The target is a serine protease from Flavobacteriaceae, possibly a single domain of it: MKMRLLNVVPVLFVLFLSSCTTDTLEELPIVEADNIVLLESEILEIVNDHRTSLDMNKLLYSTVAYKYANIHTDYMISKGSLSHDNFSSRASSIASEEDVELVAENVAKNYDTAEGAFEGWYNSVNHRKTMEGDFTHTAVSVKKDQNGNFYFTQLFYRK

The starting binder is a nanobody (VHH): QVQLVESGGGLVRTGGSLRLSCAASGSISSNSFMKWYRQAPGLQREWIATIYSPKLKLYASSVEGRFTGSRENEETVYLYLNNLEPEDTAVYYCEVRNLAEEVSYWGQGTQVTVSS

Computed backbone of the complex, before any changes:
Amino acid sequence: MKMRLLNVVPVLFVLFLSSCTTDTLEELPIVEADNIVLLESEILEIVNDHRTSLDMNKLLYSTVAYKYANIHTDYMISKGSLSHDNFSSRASSIASEEDVELVAENVAKNYDTAEGAFEGWYNSVNHRKTMEGDFTHTAVSVKKDQNGNFYFTQLFYRK
Amino acid sequence: QVQLVESGGGLVRTGGSLRLSCAASGSISSNSFMKWYRQAPGLQREWIATIYSPKLKLYASSVEGRFTGSRENEETVYLYLNNLEPEDTAVYYCEVRNLAEEVSYWGQGTQVTVSS
Repeated sequence: MKMRLLNVVPVLFVLFLSSCTTDTLEELPIVEADNIVLLESEILEIVNDHRTSLDMNKLLYSTVAYKYANIHTDYMISKGSLSHDNFSSRASSIASEEDVELVAENVAKNYDTAEGAFEGWYNSVNHRKTMEGDFTHTAVSVKKDQNGNFYFTQLFYRK
Repeated sequence: QVQLVESGGGLVRTGGSLRLSCAASGSISSNSFMKWYRQAPGLQREWIATIYSPKLKLYASSVEGRFTGSRENEETVYLYLNNLEPEDTAVYYCEVRNLAEEVSYWGQGTQVTVSS
């Protein structure tokens, strides 16, 4: 019996204020996978067209968000599963570099197209709310594992 | 290199319909986004639609519900303009955005004029 099912994980997010749980696990080195830049660019454009269709601001690309999105995509590949592990740490790191008010994250895997990944997030209420959130900046990381499966991380923040 | 030619514009009364077409001189990659824009006199060019796939098409709020885009084949895209209003008067442009090559191809535009 094959189980391949949930290709997206609901994101939630928000402010962390007080006691962010910092997860500083000591792990084996995570291998950096190559980026699928075409899918990253396509998803960014679709999300911004979606926001424009709702009369919302387009999100600006952020090299800081891209850095942390890539770190998390490599982490998920190393685990073979979707996760928001270490989100508090990623959000804190982004905030220290960009002085931001809000950070959020969408993850997915096993889509072959940018349209598929977007539809997966759109059809989930929480992921859709994240794409439609009050943010200013974003970045998308798309990487392929050794078996050819794609993993997706989109980070959003409000500066 | 792809050349694009828009056609199907013209003069139409309020409430009328038109079908615009955008024809490419060669095959358009399946990775290309087909986008429509318009520019009314004295205004900036406005995005109005993107056709990503048969199942995913996005529209500006000003035209949603009245305009429908479709891709006929790898060389031709249509934009159906329904229930036209004088505010829809503009030159309409198509863009093929090829992200893999980091290029955009534009047509020369087709005039749509909506009379009251």

The site is a mostly helical, acid-rich surface of the target. One stretch supplies Leu38, Ser41, Glu42, Glu45, Ile46, Asp49, His50, Thr52 and Ser53, followed by Asp55 in a loop, and another supplies Glu115, Phe118, Glu119 and Tyr122. Numbering runs sequentially along each chain and follows no antibody scheme.

All structures and outcomes here come from computation, and none has been measured. Each candidate is built from the best design so far, called the parent, and compared with it. The starting nanobody has no reliably predicted position on the target.

## Candidate 1

Arginine in place of the binder's Thr50 (CDR2), with valine in place of Ala100 (CDR3), is predicted to destabilize the complex. Both side chains grow, and one gains a positive charge. Neither parent nor candidate docks convincingly, so contacts cannot explain the loss, and the parent stays.

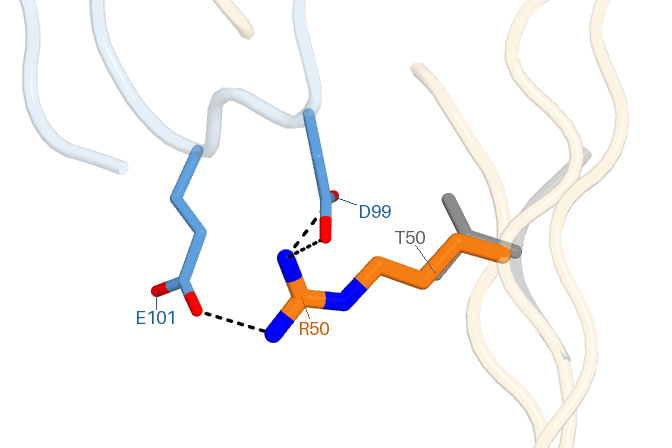
Arginine in place of Thr50, with target Asp99 and Glu101 and the old binder laid onto the new pose; close-ups show old side chains gray, new ones orange and target residues blue. These views use one predicted model apiece and draw its polar contacts as dashes; the text follows the consensus of the predictions, so the two can differ.

## Candidate 2

Tyrosine in place of Leu58 (CDR2) and asparagine in place of Leu99 (CDR3) give a poorer predicted binder. One leucine becomes aromatic and the other small and polar. Placement remains uncertain, leaving no contacts to compare, and both leucines are retained.

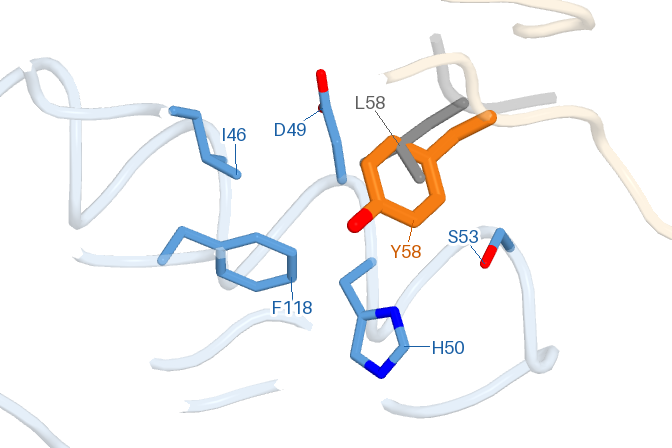
Tyrosine in place of Leu58, with target Ile46, Asp49, His50, Ser53 and Phe118.

## Candidate 3

With threonine in place of Tyr52 (CDR2) and serine in place of Arg97 (CDR3), the candidate is inferior by the score and is dropped. Losing a ring and a positive charge could each matter on an acidic helix, but no dependable pose confirms this.

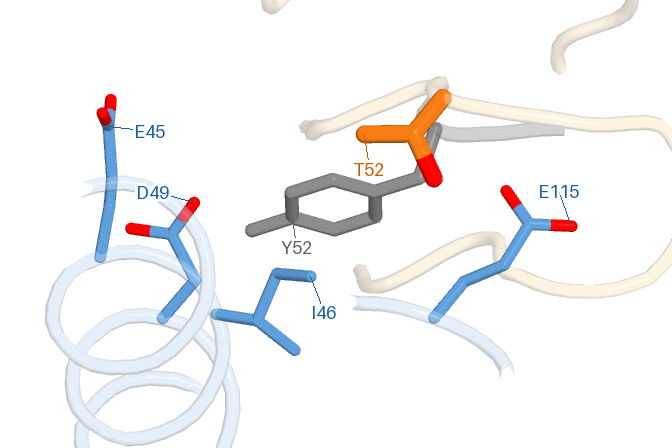
Threonine in place of Tyr52, with target Glu45, Ile46, Asp49 and Glu115.

## Candidate 4

Valine in place of Phe33 (CDR1), together with serine in place of Leu58, is predicted to destabilize the complex. Both mutations remove nonpolar surface that might bury against a partner, though the docking is too uncertain to show it. Neither is kept.

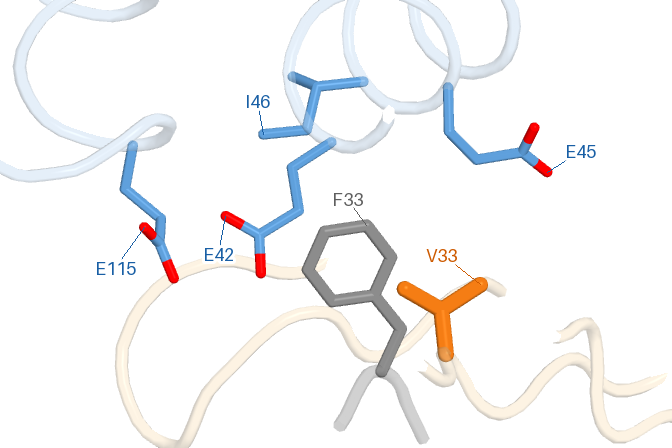
Valine in place of Phe33, with target Glu42, Glu45, Ile46 and Glu115.

## Candidate 5

Aspartate in place of Tyr52 and isoleucine in place of Leu99 make a poorer predicted binder, so the parent stands. Isoleucine only shifts a branch, while aspartate brings a charge that an acidic site might repel. Without a trustworthy pose, their effects cannot be separated.

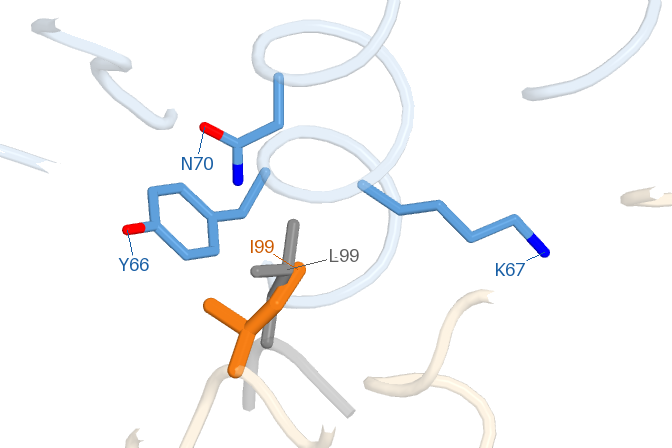
Isoleucine in place of Leu99, with target Tyr66, Lys67 and Asn70 and the old binder laid onto the new pose.

## Candidate 6

Asparagine in place of Lys35 (CDR1), with glycine in place of Tyr59 (CDR2), is inferior by the score. The first removes a positive charge, and the second trades a ring for backbone flexibility. No reliable contacts tell which matters, and both are discarded.

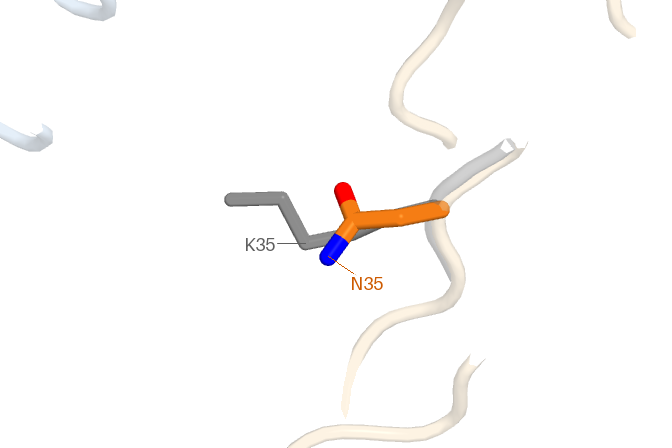
Asparagine in place of Lys35, with the old binder laid onto the new pose and no target residue near enough to draw.

## Candidate 7

Glutamine in place of Leu58 and valine in place of Tyr59 are together predicted to destabilize the complex. These CDR2 neighbours become more polar and smaller, respectively. The binder's position is still unresolved, so the cause is unknown, and the parent continues.

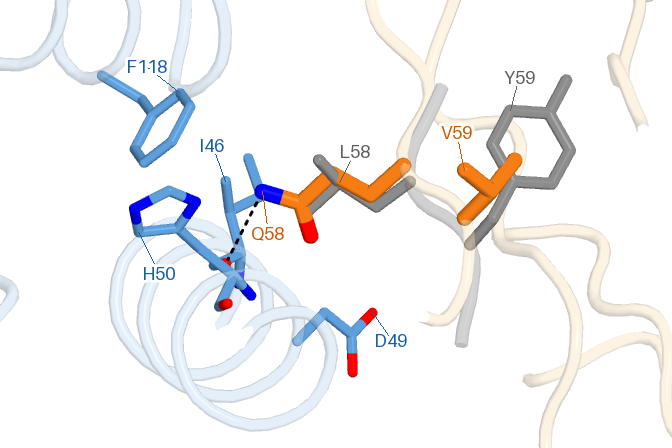
Glutamine in place of Leu58 and valine in place of Tyr59, with target Ile46, Asp49, His50 and Phe118.

## Candidate 8

Threonine in place of Leu58, on its own, yields a poorer predicted binder and is set aside. Here the loss belongs to one position. A short, polar side chain may offer too little reach or packing surface, although no firm pose tests the idea.

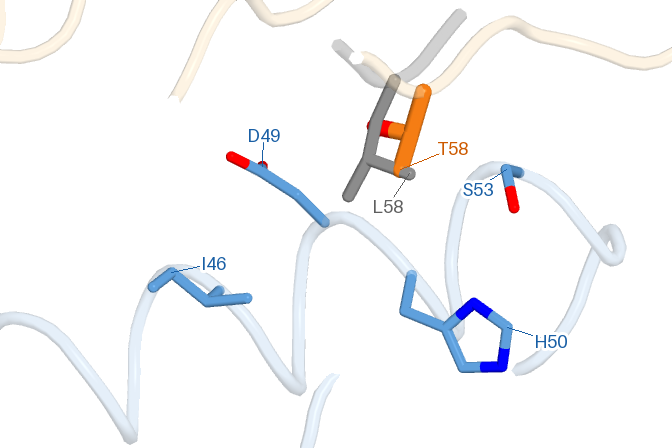
Threonine in place of Leu58, with target Ile46, Asp49, His50 and Ser53.

## Candidate 9

Leucine in place of Phe33, combined with aspartate in place of Tyr52, is inferior by the score and goes no further. Two rings disappear and a negative charge arrives. Aspartate recurs from candidate 5, again with a companion mutation and without interpretable contacts.

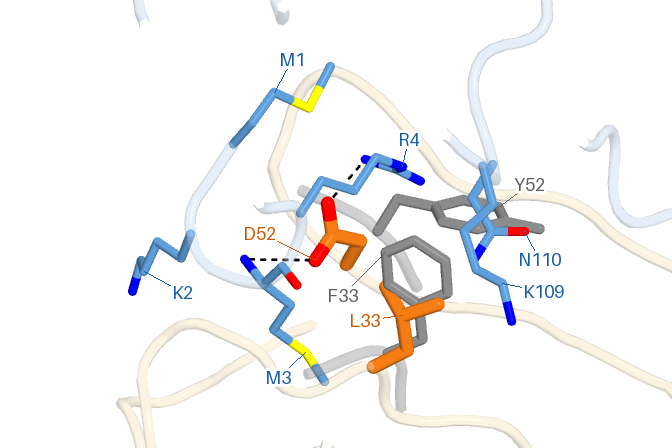
Leucine in place of Phe33 and aspartate in place of Tyr52, with target Met1 to Arg4, Lys109 and Asn110 and the old binder laid onto the new pose.

## Candidate 10

Arginine in place of Phe33 and glutamate in place of Tyr52 are predicted to destabilize the complex. Opposite charges replace two aromatic residues, leaving net charge unchanged but reducing nonpolar surface. The uncertain docking offers no explanation, and the parent keeps both rings.

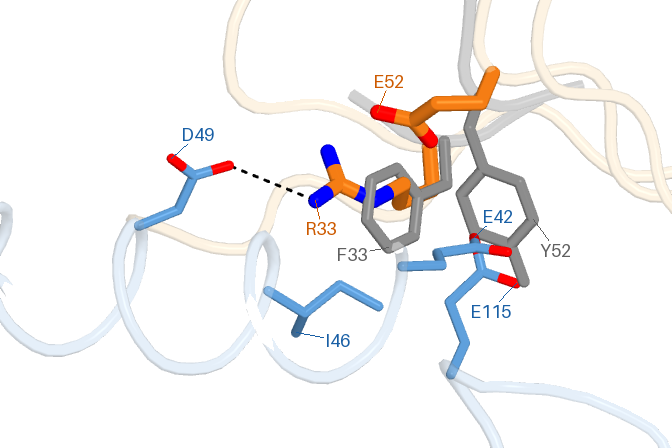
Arginine in place of Phe33 and glutamate in place of Tyr52, with target Glu42, Ile46, Asp49 and Glu115.

## Candidate 11

With tyrosine in place of Lys35 and arginine in place of Ala100, the nanobody is a poorer predicted binder. In effect, a positive charge moves from CDR1 to CDR3. Its location may matter, but no settled pose shows how. The pair is rejected.

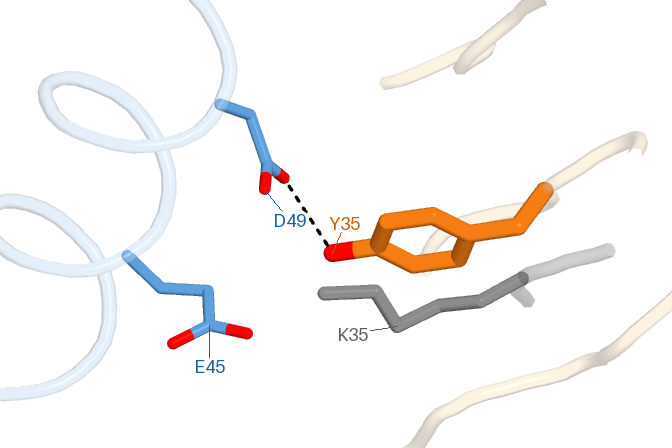
Tyrosine in place of Lys35, with target Glu45 and Asp49.

## Candidate 12

Valine in place of Phe33, now with threonine in place of Tyr52, is inferior by the score. Short, branched side chains cover less surface than the rings they replace, a plausible cost that the unreliable docking cannot verify. The parent is unchanged.

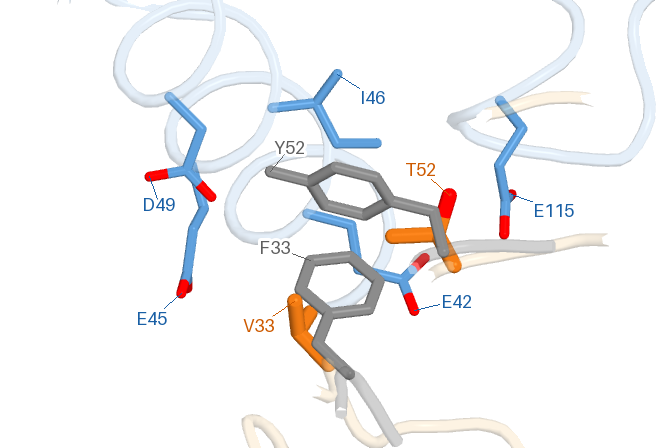
Valine in place of Phe33 and threonine in place of Tyr52, with target Glu42, Glu45, Ile46, Asp49 and Glu115.

## Candidate 13

Isoleucine in place of Leu56 (CDR2) is predicted to destabilize the complex, and leucine stays. The two are isomers, but isoleucine branches closer to the backbone. This suggests that shape matters here, though there are no dependable contacts to consult.

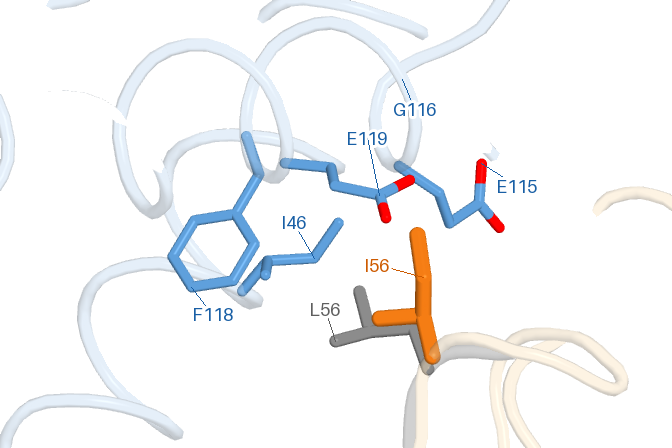
Isoleucine in place of Leu56, with target Ile46, Glu115, Gly116, Phe118 and Glu119.

## Candidate 14

Isoleucine in place of the binder's Ser53 (CDR2), with serine in place of Arg97, gives a poorer predicted binder. CDR2 loses a hydroxyl and CDR3 a charge, both potential partners for carboxylates. The pose remains too doubtful to assign a cause, and neither mutation is adopted.

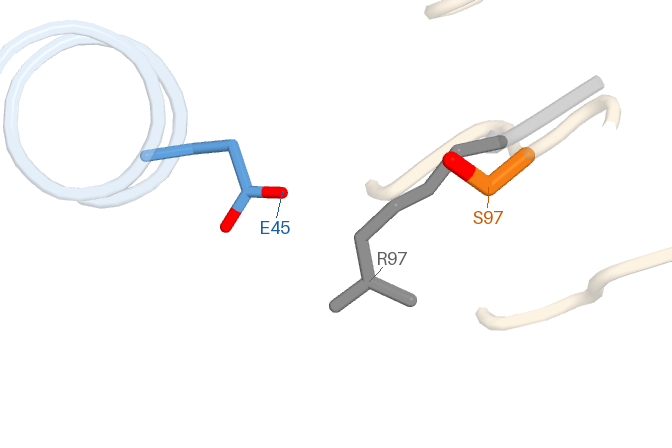
Serine in place of Arg97, with target Glu45.

## Candidate 15

Serine in place of Pro54 (CDR2) is predicted to stabilize the complex by a large margin. The nanobody now has a pose whose contacts can be read, yet Ser54 makes no consistent contact with the target, so the gain is probably indirect.

Proline restricts the backbone and lacks an amide hydrogen. Serine lifts both limits, which may let CDR2 present its neighbouring side chains to the target more effectively. This candidate becomes the parent.

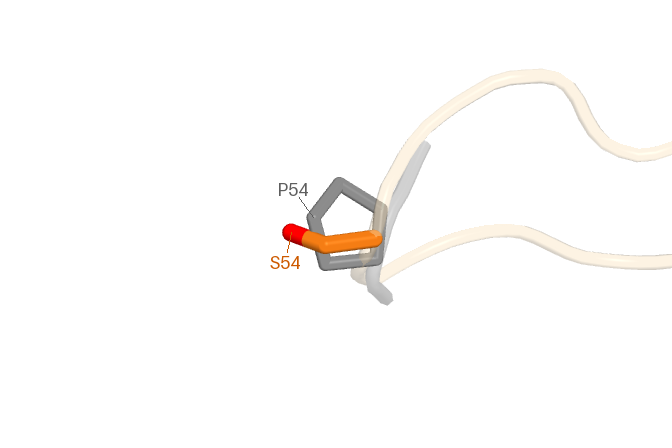
Serine in place of Pro54, with no target residue near enough to draw.

## Candidate 16

Leucine in place of Ser30 (CDR1) and arginine in place of Leu58 make a candidate that is superior by the score. Position 30 has no persistent target contact before or after. The parent's Leu58 rests against target Asp49 and His50, whereas Arg58 hydrogen-bonds to His50. Elsewhere, binder Leu56 gains packing against target Glu119, and binder Leu99 against target Glu45.

Arginine offers length and hydrogen-bond donors, which plausibly suit this polar patch. The earlier replacements at position 58 were made with Pro54 present, so they are not direct comparisons. Nor does any variant separate Arg58 from Leu30. Both are carried forward.

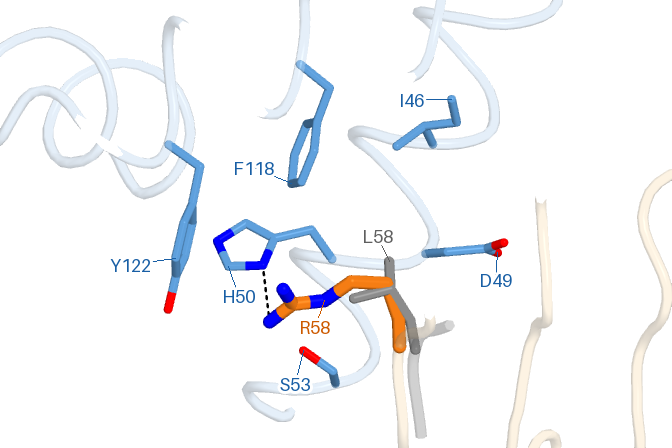
Arginine in place of Leu58, with target Ile46, Asp49, His50, Ser53, Phe118 and Tyr122.

## Candidate 17

Arginine in place of Tyr52, with phenylalanine in place of Leu99, produces a better predicted binder. Tyr52 packs against target Ile46, Asp49 and Glu115 and hydrogen-bonds to Asp49. Arg52 gives these up for a salt bridge with target Glu42. Leu99 lies against target Glu42 and Glu45, and the larger Phe99 keeps both while reaching Ser41.

Other contacts shift too. Binder Thr50 and Arg58 now pack against target Asp49, and Arg58 also meets target Ser53, while binder Leu56 loses target Glu119.

A long, positive side chain may suit position 52 in a way that the threonine, aspartate and glutamate tried in the starting design do not. The ring at 99 may help by covering more of the helix. The two mutations share the result, and both are kept.

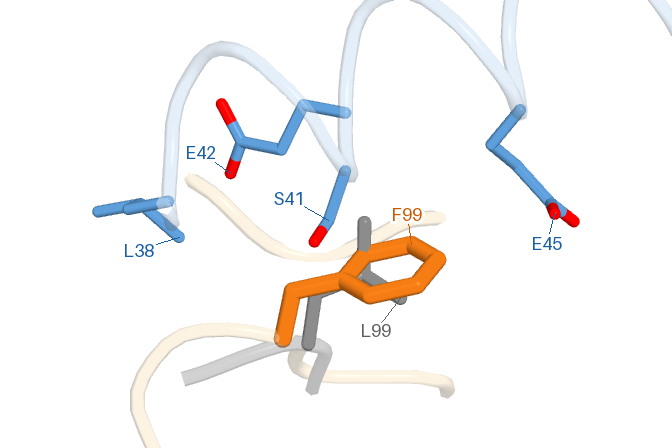
Phenylalanine in place of Leu99, with target Leu38, Ser41, Glu42 and Glu45.

## What this target wants

The best design overall is candidate 17: QVQLVESGGGLVRTGGSLRLSCAASGSISLNSFMKWYRQAPGLQREWIATIRSSKLKRYASSVEGRFTGSRENEETVYLYLNNLEPEDTAVYYCEVRNFAEEVSYWGQGTQVTVSS

It carries Leu30, Arg52, Ser54, Arg58 and Phe99. It is a far better predicted binder than the start, with a modelled interface of moderate confidence.

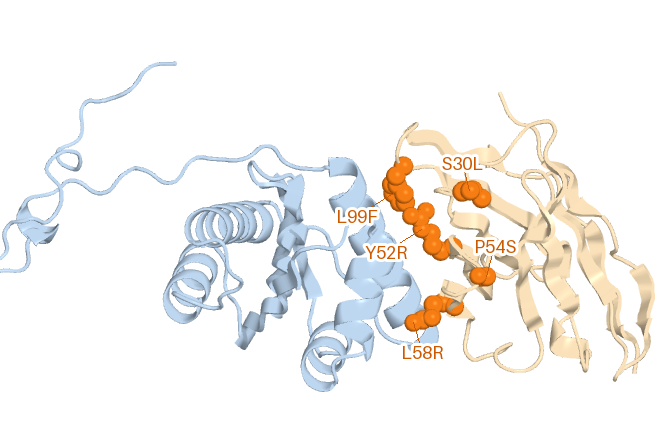
The whole final complex, with the target pale blue, the binder pale orange and side chains that differ from the start as orange spheres.

The predictions favor positive side chains positioned to meet the target's acids. Binder Lys35 forms salt bridges with Glu45 and Asp49, Arg52 with Glu42, and Arg97 with Glu45. Binder Arg58 hydrogen-bonds to target His50 and packs against Asp49, His50, Ser53 and Phe118. Small hydroxyl side chains add hydrogen bonds: binder Thr50 to target Asp49, binder Ser53 to target Glu115, and framework Ser61 to target Asp55.

Nonpolar side chains supply the packing. Binder Phe33 covers target Glu42, Glu45 and Ile46, and binder Phe99 covers Ser41, Glu42 and Glu45. Binder Leu56 meets target Ile46, Glu115 and Phe118, Ala100 touches target Leu38, and framework Trp47 lies against target Thr52 and Ser53.

The clearest preference is for serine over proline at binder position 54, outside the direct contacts. The predictions also disfavor isoleucine at 56 and threonine at 58, each tried alone in the starting design. More tentatively, since the evidence comes from paired mutations with uncertain poses, they argue against acids at 52, against replacing Phe33, Lys35 or Arg97, and against adding arginine indiscriminately, as at 33, 50 or 100.